The target was a DUF922 domain-containing protein from Chryseobacterium: MKLNFFFIFFLFSFSQTFSSQAIEWSPDRKLDFNDFKGKIPTYNDSGAESKVGISYKIVSNSIWTGKIKIKIFAVFYPEESWFDKKYISSNDLLNHEQIHFDIANIFANKIQKIIDNQIKGTKDFNNNFQKLFNENYNEHNDFQFKYDLETKHGLNVEVQNKYNDIISEMMDLLSGVMKKQN

The starting design was a 64-residue minibinder: NVKEFVVRVVSRLFALMEELLARPGTNSGEHVQRRRDLRAELKGLLQQAIDADAADAERRRRAA

Here is the predicted structure of the unmutated complex.
């Protein structure tokens, strides 16, 4: 019987403002090897691991208009991400990790549109935001797990190329929609 | 309204993504044809959303 070890690292964060080293996704900011600052495990099968997530912040909240504006965005955490030094010349592995970050951005854009449509003011936020955010964040996590499972951490080149093409297309199409919303 | 239409376009994009990823191979003729059909549909919907948003912005500017 295979024994799967799922260690859920609960980040109970005091002083979570220390994530000032978090990198927000940007079309002009690709990951490079120096962005992976985490401890490299003695034994690993993947060669690298990216810690990505989707975060939010309230950018404005007016009691006079009753309106709230929430920014949803993808983040990469350098000190929780690692890249084994023996693979540092592997641009294929770096691209596999970049796709993790791109996937987070795609789901962040989806969540942004849902939130913009359904969360109009503080009452909507208090009643509905966390449920909407969590449902879509769970969908993102399931997708990330499937991505690594199907690509075998980037070692299945055919499946990796399939993801590369489709994720790139999604970002292009979403870029057109997101830019028009401002 | 335009926001709801844009949300529908985004939802269709995600449906396309999941359908294409569920199919074997990216270069199979069946996969390629399905991708083309869905892409053409989504491009049309996206253009309509862009046009509607532009018209709505123009109306707001004239009302100011």
């Amino acid at each position: 019987m295979k024994l799967n070890f799922f260690f859920i690292f609960f980040l109970f964060s005091f002083s979570q403002t220390f994530s000032s080293q978090a990198i927000e996704w940007s079309p002009d900011r690709k990951l490079d090897f120096n962005d992976f600052k985490g401890k490299i495990p003695t034994y690993n099968d993947s060669g690298a691991e990216s810690k990505v997530g989707i975060s939010y912040k309230i950018v404005s909240n007016s009691i006079w208009t009753g309106k709230i504006k929430i920014k949803i965005f993808a983040v990469f955490y350098p000190e929780e991400s690692w890249f084994d030094k023996k693979y540092i010349s592997s641009n294929d592995l770096l691209n596999h990790e970049q796709i993790h970050f791109d996937i987070a951005n795609i789901f962040a854009n989806k969540i942004q549109k849902i939130i913009d449509n359904q969360i109009k003011g503080t009452k909507d936020f208090n009643n509905n935001f966390q449920k909407l955010f969590n449902e879509n964040y769970n969908e993102h996590n399931d997708f990330q797990f499937k991505y690594d499972l199907e690509t075998k951490h980037g070692l299945n080149v055919e499946v990796q190329n399939k993801y590369n093409d489709i994720i790139s297309e999604m970002m292009d199409l979403l870029s057109g929609v997101m830019k028009k919303q401002n | 309204n335009v926001k709801e239409f844009v949300v529908r376009v985004v939802s269709r994009l995600f449906a396309l993504m999941e359908e294409l990823l569920a199919r074997p191979g990216t270069n199979s003729g069946e996969h390629v044809q399905r991708r083309r059909d869905l892409r053409a549909e989504l491009k049309g919907l996206l253009q309509q959303a862009i046009d509607a948003d532009a018209a709505d912005a123009e109306r707001r500017r004239r009302a100011a």

The site lay mostly on target helices, where hydrophobic residues such as Ile106, Phe107, Phe143, Ile166, Met170 and Leu174 sat among charged side chains. The binder's first helix laid Val10, Leu13, Phe14, Met17 and Leu21 along this surface, while its second helix reached the target's Glu169, Val177 and Lys180.

Every structure and binding effect we will discuss was computed, and none was measured. Each step was compared with the parent sequence, meaning the best design up to that point. Residues numbered above 100 always belong to the target.

## Step 1: R23V

We begin in the binder's loop, where Arg23 made a backbone hydrogen bond to the target's Lys162. Predicted affinity improved with R23V, and this variant became the parent sequence.

Valine kept the bond, which needed no particular side chain. Elsewhere, the binder's Val7 gained contact with Ile114, Met17 with Ile106 and Glu18 with Phe143, while Leu13 lost Leu174. The benefit may therefore have come indirectly, from better seating of the first helix.

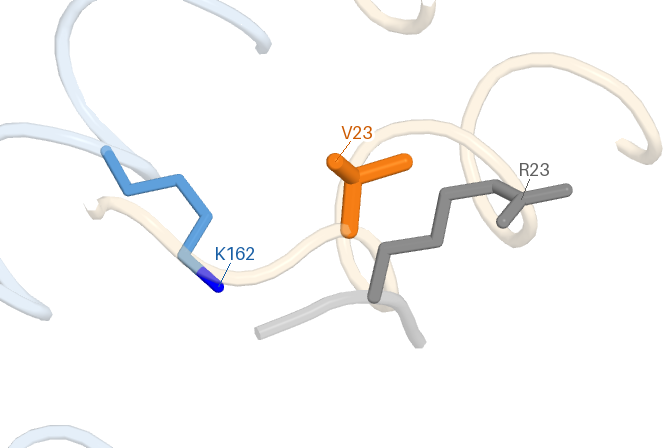
R23V beside the target's Lys162, with the old side chain in gray, the new one in orange and the target residue in blue. Here and below, any dashes link polar atoms that lie close in one sampled model; the discussion ignores those that don't recur across predictions.

## Step 2: M17W

Met17, on the binder's first helix, nestled among the target's Ile106, Phe143, Ile166 and Met170. M17W was predicted to strongly disfavor binding and was dropped.

No reliable bound structure emerged. Tryptophan's rigid double ring was probably too bulky for a space that had held a slim, flexible chain.

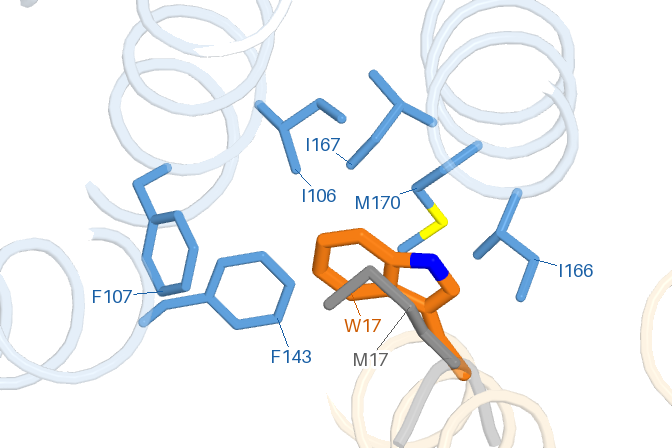
M17W among the target's Ile106, Phe143, Ile166 and Met170.

## Step 3: V7I/M17L

This step changed Met17 together with the binder's Val7, which rested against Lys113, Ile114 and Asn117. There was reason to expect much weaker binding from V7I/M17L, so the parent sequence stayed.

The binder could not be placed with confidence. Leucine's branch may have fitted poorly where methionine lay, but the larger residue at position 7 could also have contributed.

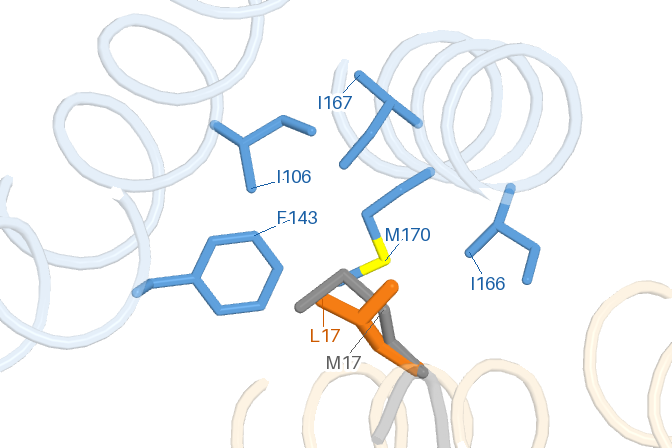
M17L with the target's Ile106, Phe143, Ile166 and Met170.

## Step 4: E4N/L21E

At one end of the first helix, Glu4 only grazed the target's Asn117. At the other, Leu21 lay against Phe143, Lys162, Tyr163 and Ile166, with a backbone hydrogen bond to Lys162. The computed affinity of E4N/L21E trailed far behind that of the parent sequence, and neither mutation was kept.

There was no dependable pose to inspect. Putting a charge into Leu21's largely hydrophobic surroundings seemed the likelier cause, although neither mutation was tested alone.

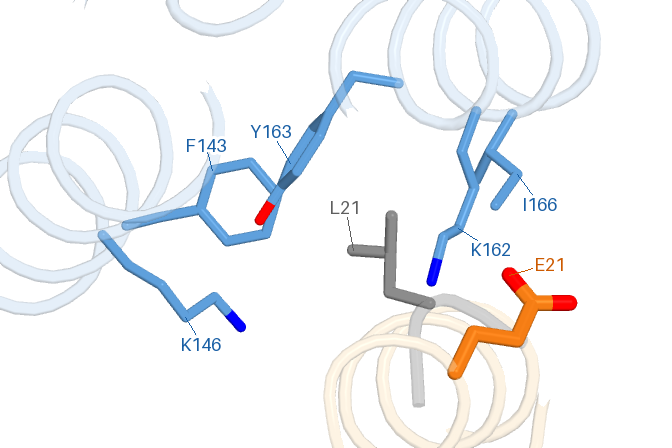
L21E laid onto the earlier design's pose, with the target's Phe143, Lys162, Tyr163 and Ile166.

## Step 5: E18R

Glu18, on the first helix, touched the target's Phe143 and formed a salt bridge with Lys146. Predicted affinity was essentially unaltered by E18R, and glutamate stayed.

Arginine paired with the target's Glu139 instead. The binder's Val10 also met Lys113, and Asp53 hydrogen-bonded to the backbone of Gln181. With both charges available nearby, the reversal apparently traded one salt bridge for another.

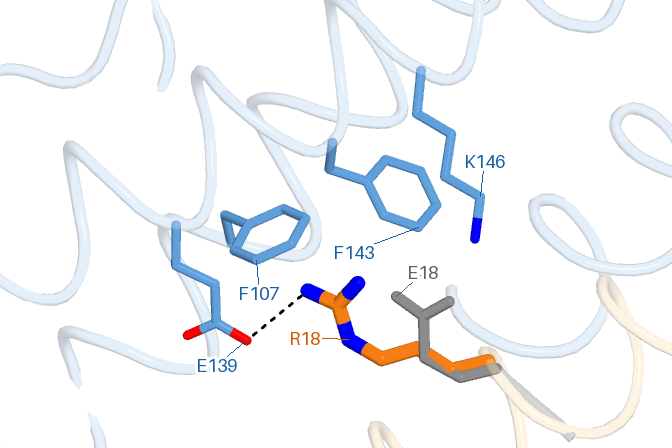
E18R with the target's Glu139, Phe143 and Lys146.

## Step 6: M17V

We return to the binder's Met17, in its pocket of Ile106, Phe143, Ile166 and Met170. In the prediction, M17V heavily disfavored binding, and it was set aside.

The bound arrangement was uncertain. Valine is hydrophobic but short and branched, so it plausibly could not reach across the pocket.

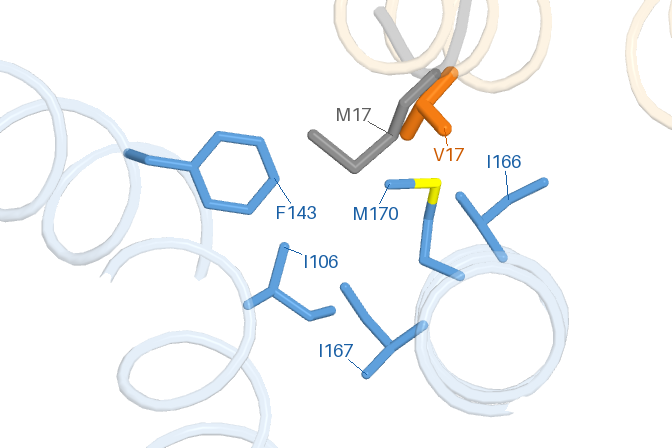
M17V facing the target's Ile106, Phe143, Ile166 and Met170.

## Step 7: M17I

Isoleucine offered the same pocket a side chain close to methionine in volume. M17I was expected to make binding much weaker, so Met17 remained.

Again, no trustworthy pose resulted. Since size and hydrophobicity were roughly preserved, methionine's unbranched, flexible shape was probably what mattered.

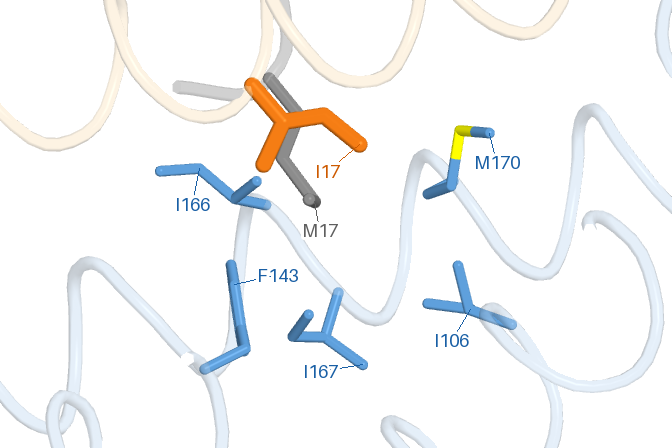
M17I beside the target's Ile106, Phe143, Ile166 and Met170.

## Step 8: V6Q/L20V

On the first helix, Val6 leaned on the target's Lys113, and Leu20 on Ile166. The modelled affinity of V6Q/L20V roughly equalled that of the parent sequence, which was retained.

Gln6 only brushed Lys113 and Val177, while Val20 still reached Ile166. The binder's Val10 picked up Lys113 and Thr26 picked up Glu158, but Ile50 left Lys180. These small changes may have cancelled out.

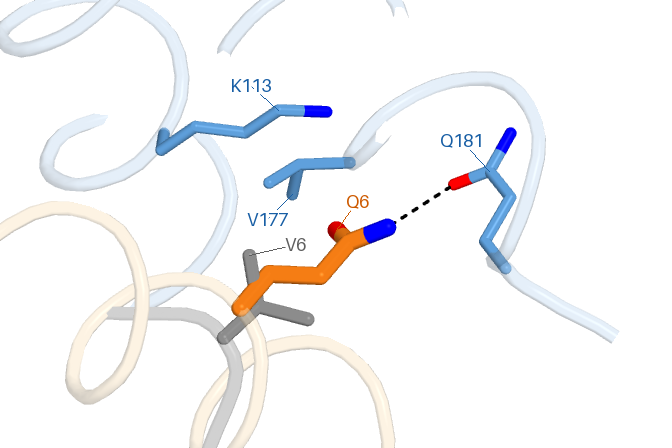
V6Q with the target's Lys113, Val177 and Gln181.

## Step 9: L20I/D53H

Here Leu20, against the target's Ile166, changed along with Asp53, which touched Lys180 from the second helix. Predicted affinity was about the same for L20I/D53H, and the pair was not carried forward.

Ile20 held on to Ile166, whereas His53 found no lasting partner. Position 20 seemed to accept several aliphatic shapes, and Asp53's contact appeared dispensable.

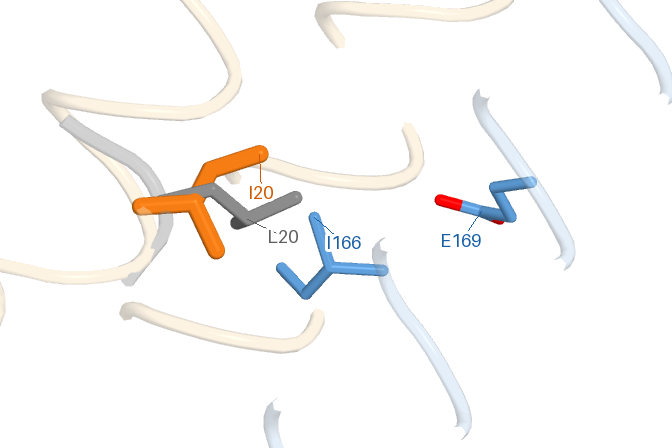
L20I near the target's Ile166 and Glu169.

## Step 10: N1L/V10E

The binder's terminal Asn1 scarcely reached Asn117, while Val10, on the first helix, sat against Lys110 and Leu174. N1L/V10E was computed to disfavor binding severely and was discarded.

No convincing complex was obtained. Despite the nearby lysine, burying glutamate against Leu174 was probably costly, though an effect of N1L could not be excluded.

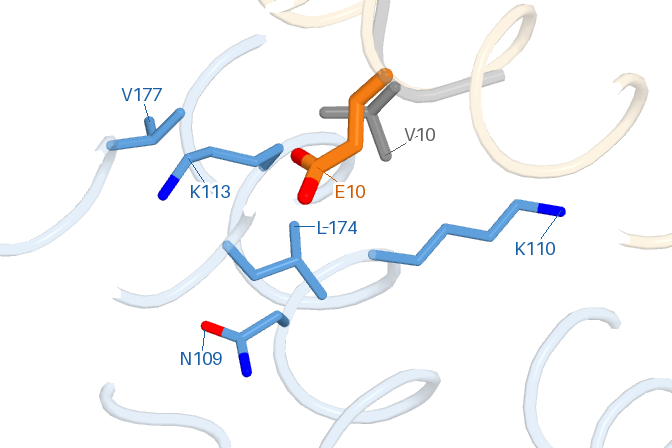
V10E among the target's Lys110, Lys113 and Leu174.

## Step 11: L46E/D53Q

On the second helix, Leu46 contacted the target's Leu173 and Val177, and Asp53 contacted Lys180. There was reason to expect much stronger binding from L46E/D53Q, which became the new parent sequence.

Glu46 still lay against Leu173, and Gln53 hydrogen-bonded to Lys113 and the backbone of Val177. The binder's Ala49 now met Val177, and Ile50 moved from Lys180 to Gly176. Glutamine's amide can both donate and accept hydrogen bonds, which may have anchored this helix, but neither mutation could be credited alone.

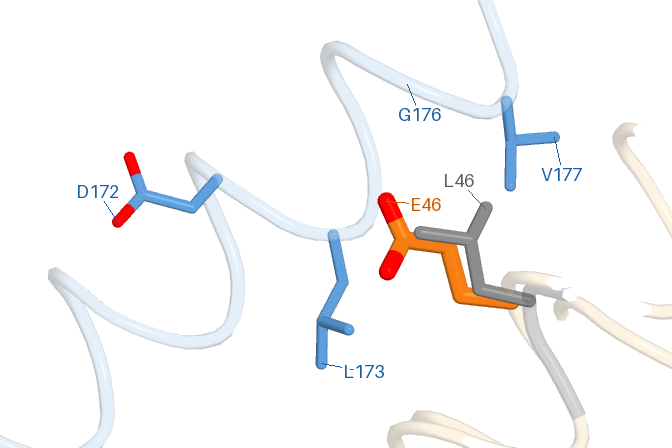
L46E with the target's Asp172, Leu173, Gly176 and Val177.

## Step 12: K3T

Lys3, early in the first helix, rested on the target's Asn117. The predicted affinity conferred by K3T about matched that of the parent sequence, so lysine stayed.

Threonine kept the contact and added a hydrogen bond to Asn117. Such a bond at the rim may be worth little, because water can satisfy the same groups.

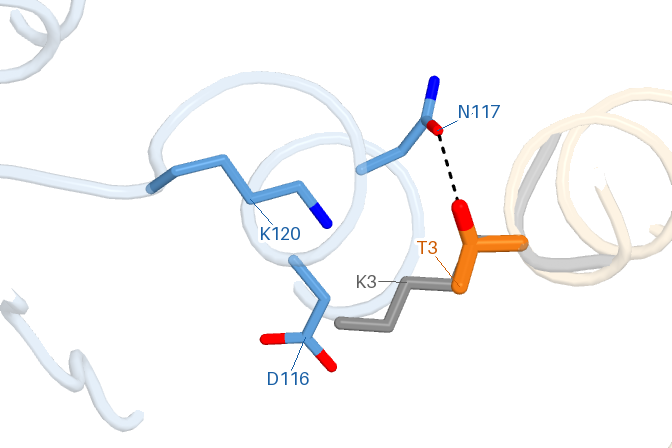
K3T near the target's Asp116, Asn117 and Lys120.

## Step 13: F14W/I50Q

Phe14, midway along the first helix, was surrounded by the target's Ile106, Phe107, Lys110, Met170 and Leu174. Ile50, on the second, touched Gly176. Computed affinity was badly compromised by F14W/I50Q, and both mutations were dropped.

Trp14 kept those neighbors except Leu174, and Gln50 lay against Lys180. The binder also lost Glu4's backbone bond to Asn117, Val7's contact with Ile114 and Val10's with Leu174. The larger ring may have pried up the first helix, although I50Q could have shared the blame.

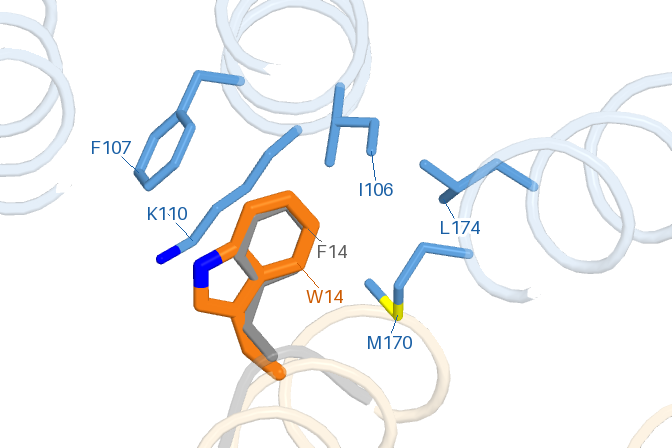
F14W among the target's Ile106, Phe107, Lys110, Met170 and Leu174.

## Step 14: M17F/L20A

In this parent sequence, Met17 touched the target's Ile106, Phe143 and Met170, and Leu20 touched Ile166. M17F/L20A was predicted to work strongly against binding and was not kept.

The pose shifted. Phe17 lay against Ile166, Glu169, Met170 and Leu173, while Ala20 merely skimmed Lys162 and Ile166. The binder's Glu4, Glu18 and Glu46 lost their holds on Asn117, Phe143 and Leu173, respectively. The ring apparently did not fit methionine's pocket, and shortening position 20 may have added to the loss.

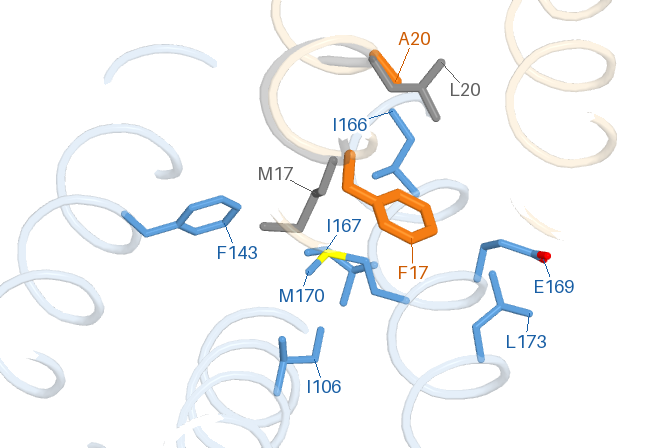
M17F/L20A with the target's Ile106, Phe143, Ile166, Glu169, Met170 and Leu173.

## Step 15: E4Y/L42E

The binder's Glu4 made a backbone hydrogen bond to Asn117, and Leu42, on the second helix, pressed against Leu173. E4Y/L42E was expected to weaken binding greatly, so the parent sequence stood.

The binder adopted a different pose, in which neither new residue held a stable contact. A charge facing Leu173 was a plausible cause, but tyrosine's part could not be separated out.

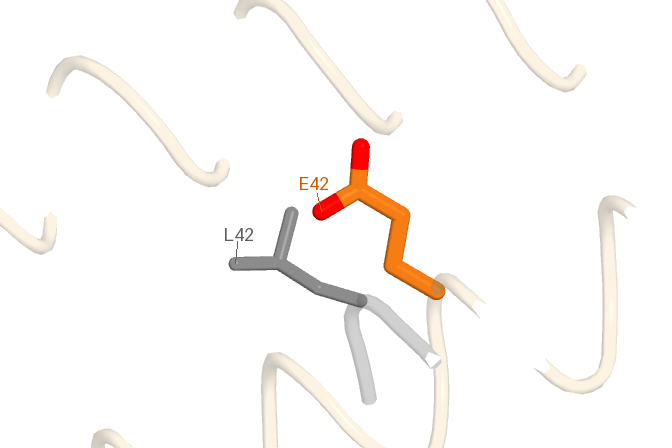
L42E, with the old binder laid onto the new pose and no target residue close enough to draw.

## Step 16: S11E/L42M

Ser11, on the first helix, made only glancing contact with the target's Lys110, while Leu42 sat on Leu173. The predicted affinity of S11E/L42M exceeded that of the parent sequence, and both mutations were carried forward.

Met42 reached Met170 as well as Leu173, and the binder's Arg61 gained contact with Asn182. Glu11 still only grazed Lys110. Methionine's longer reach offered one explanation, though attraction between Glu11 and that lysine might also have helped.

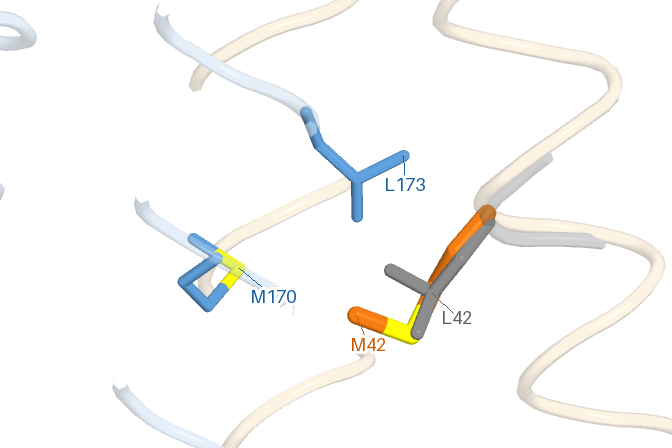
L42M beside the target's Met170 and Leu173.

## Step 17: K3L

The binder's Lys3, still against Asn117, was now exchanged for a hydrophobic residue. Predicted affinity was effectively unchanged by K3L, and lysine was retained.

Leucine also touched Asn117, while the binder's Lys43 lost Leu173. Taken with K3T, this suggested that side-chain chemistry mattered little here.

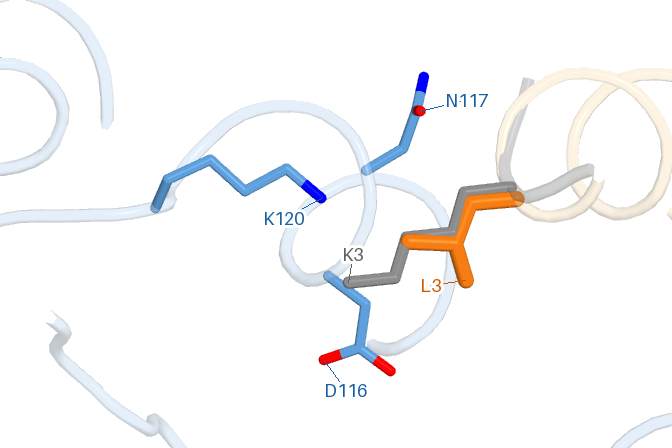
K3L with the target's Asp116, Asn117 and Lys120.

## What the predictions favored

The best design combined S11E/R23V/L42M/L46E/D53Q. It had a confidently modelled interface and was predicted to bind far better than the starting design.

Its sequence was: NVKEFVVRVVERLFALMEELLAVPGTNSGEHVQRRRDLRAEMKGLEQQAIDAQAADAERRRRAA

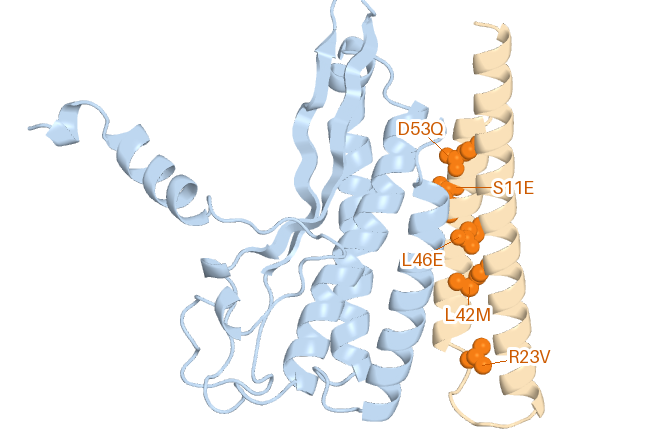
The whole final complex, with the target in pale blue, the binder in pale orange and side chains that differ from the start as orange spheres.

So what did this target want? The predictions favored a closely fitted hydrophobic stripe on the binder's first helix: Val10, Phe14, Met17 and Leu21. The evidence was clearest for unbranched, flexible methionine at position 17, since the other three were changed only in pairs. An aliphatic residue sufficed at position 20, position 18 accepted either charge, and positions 3 and 6 appeared tolerant.

They also favored valine at position 23 in the loop. On the second helix, they preferred Met42 spanning the target's Met170 and Leu173, introduced alongside Glu11 on the first, and a hydrogen-bonding Gln53, introduced alongside Glu46.

The things to avoid, by these predictions, were branched or aromatic residues at position 17 and, with less certainty, a larger ring at position 14 or a negative charge at positions 10, 21 and 42.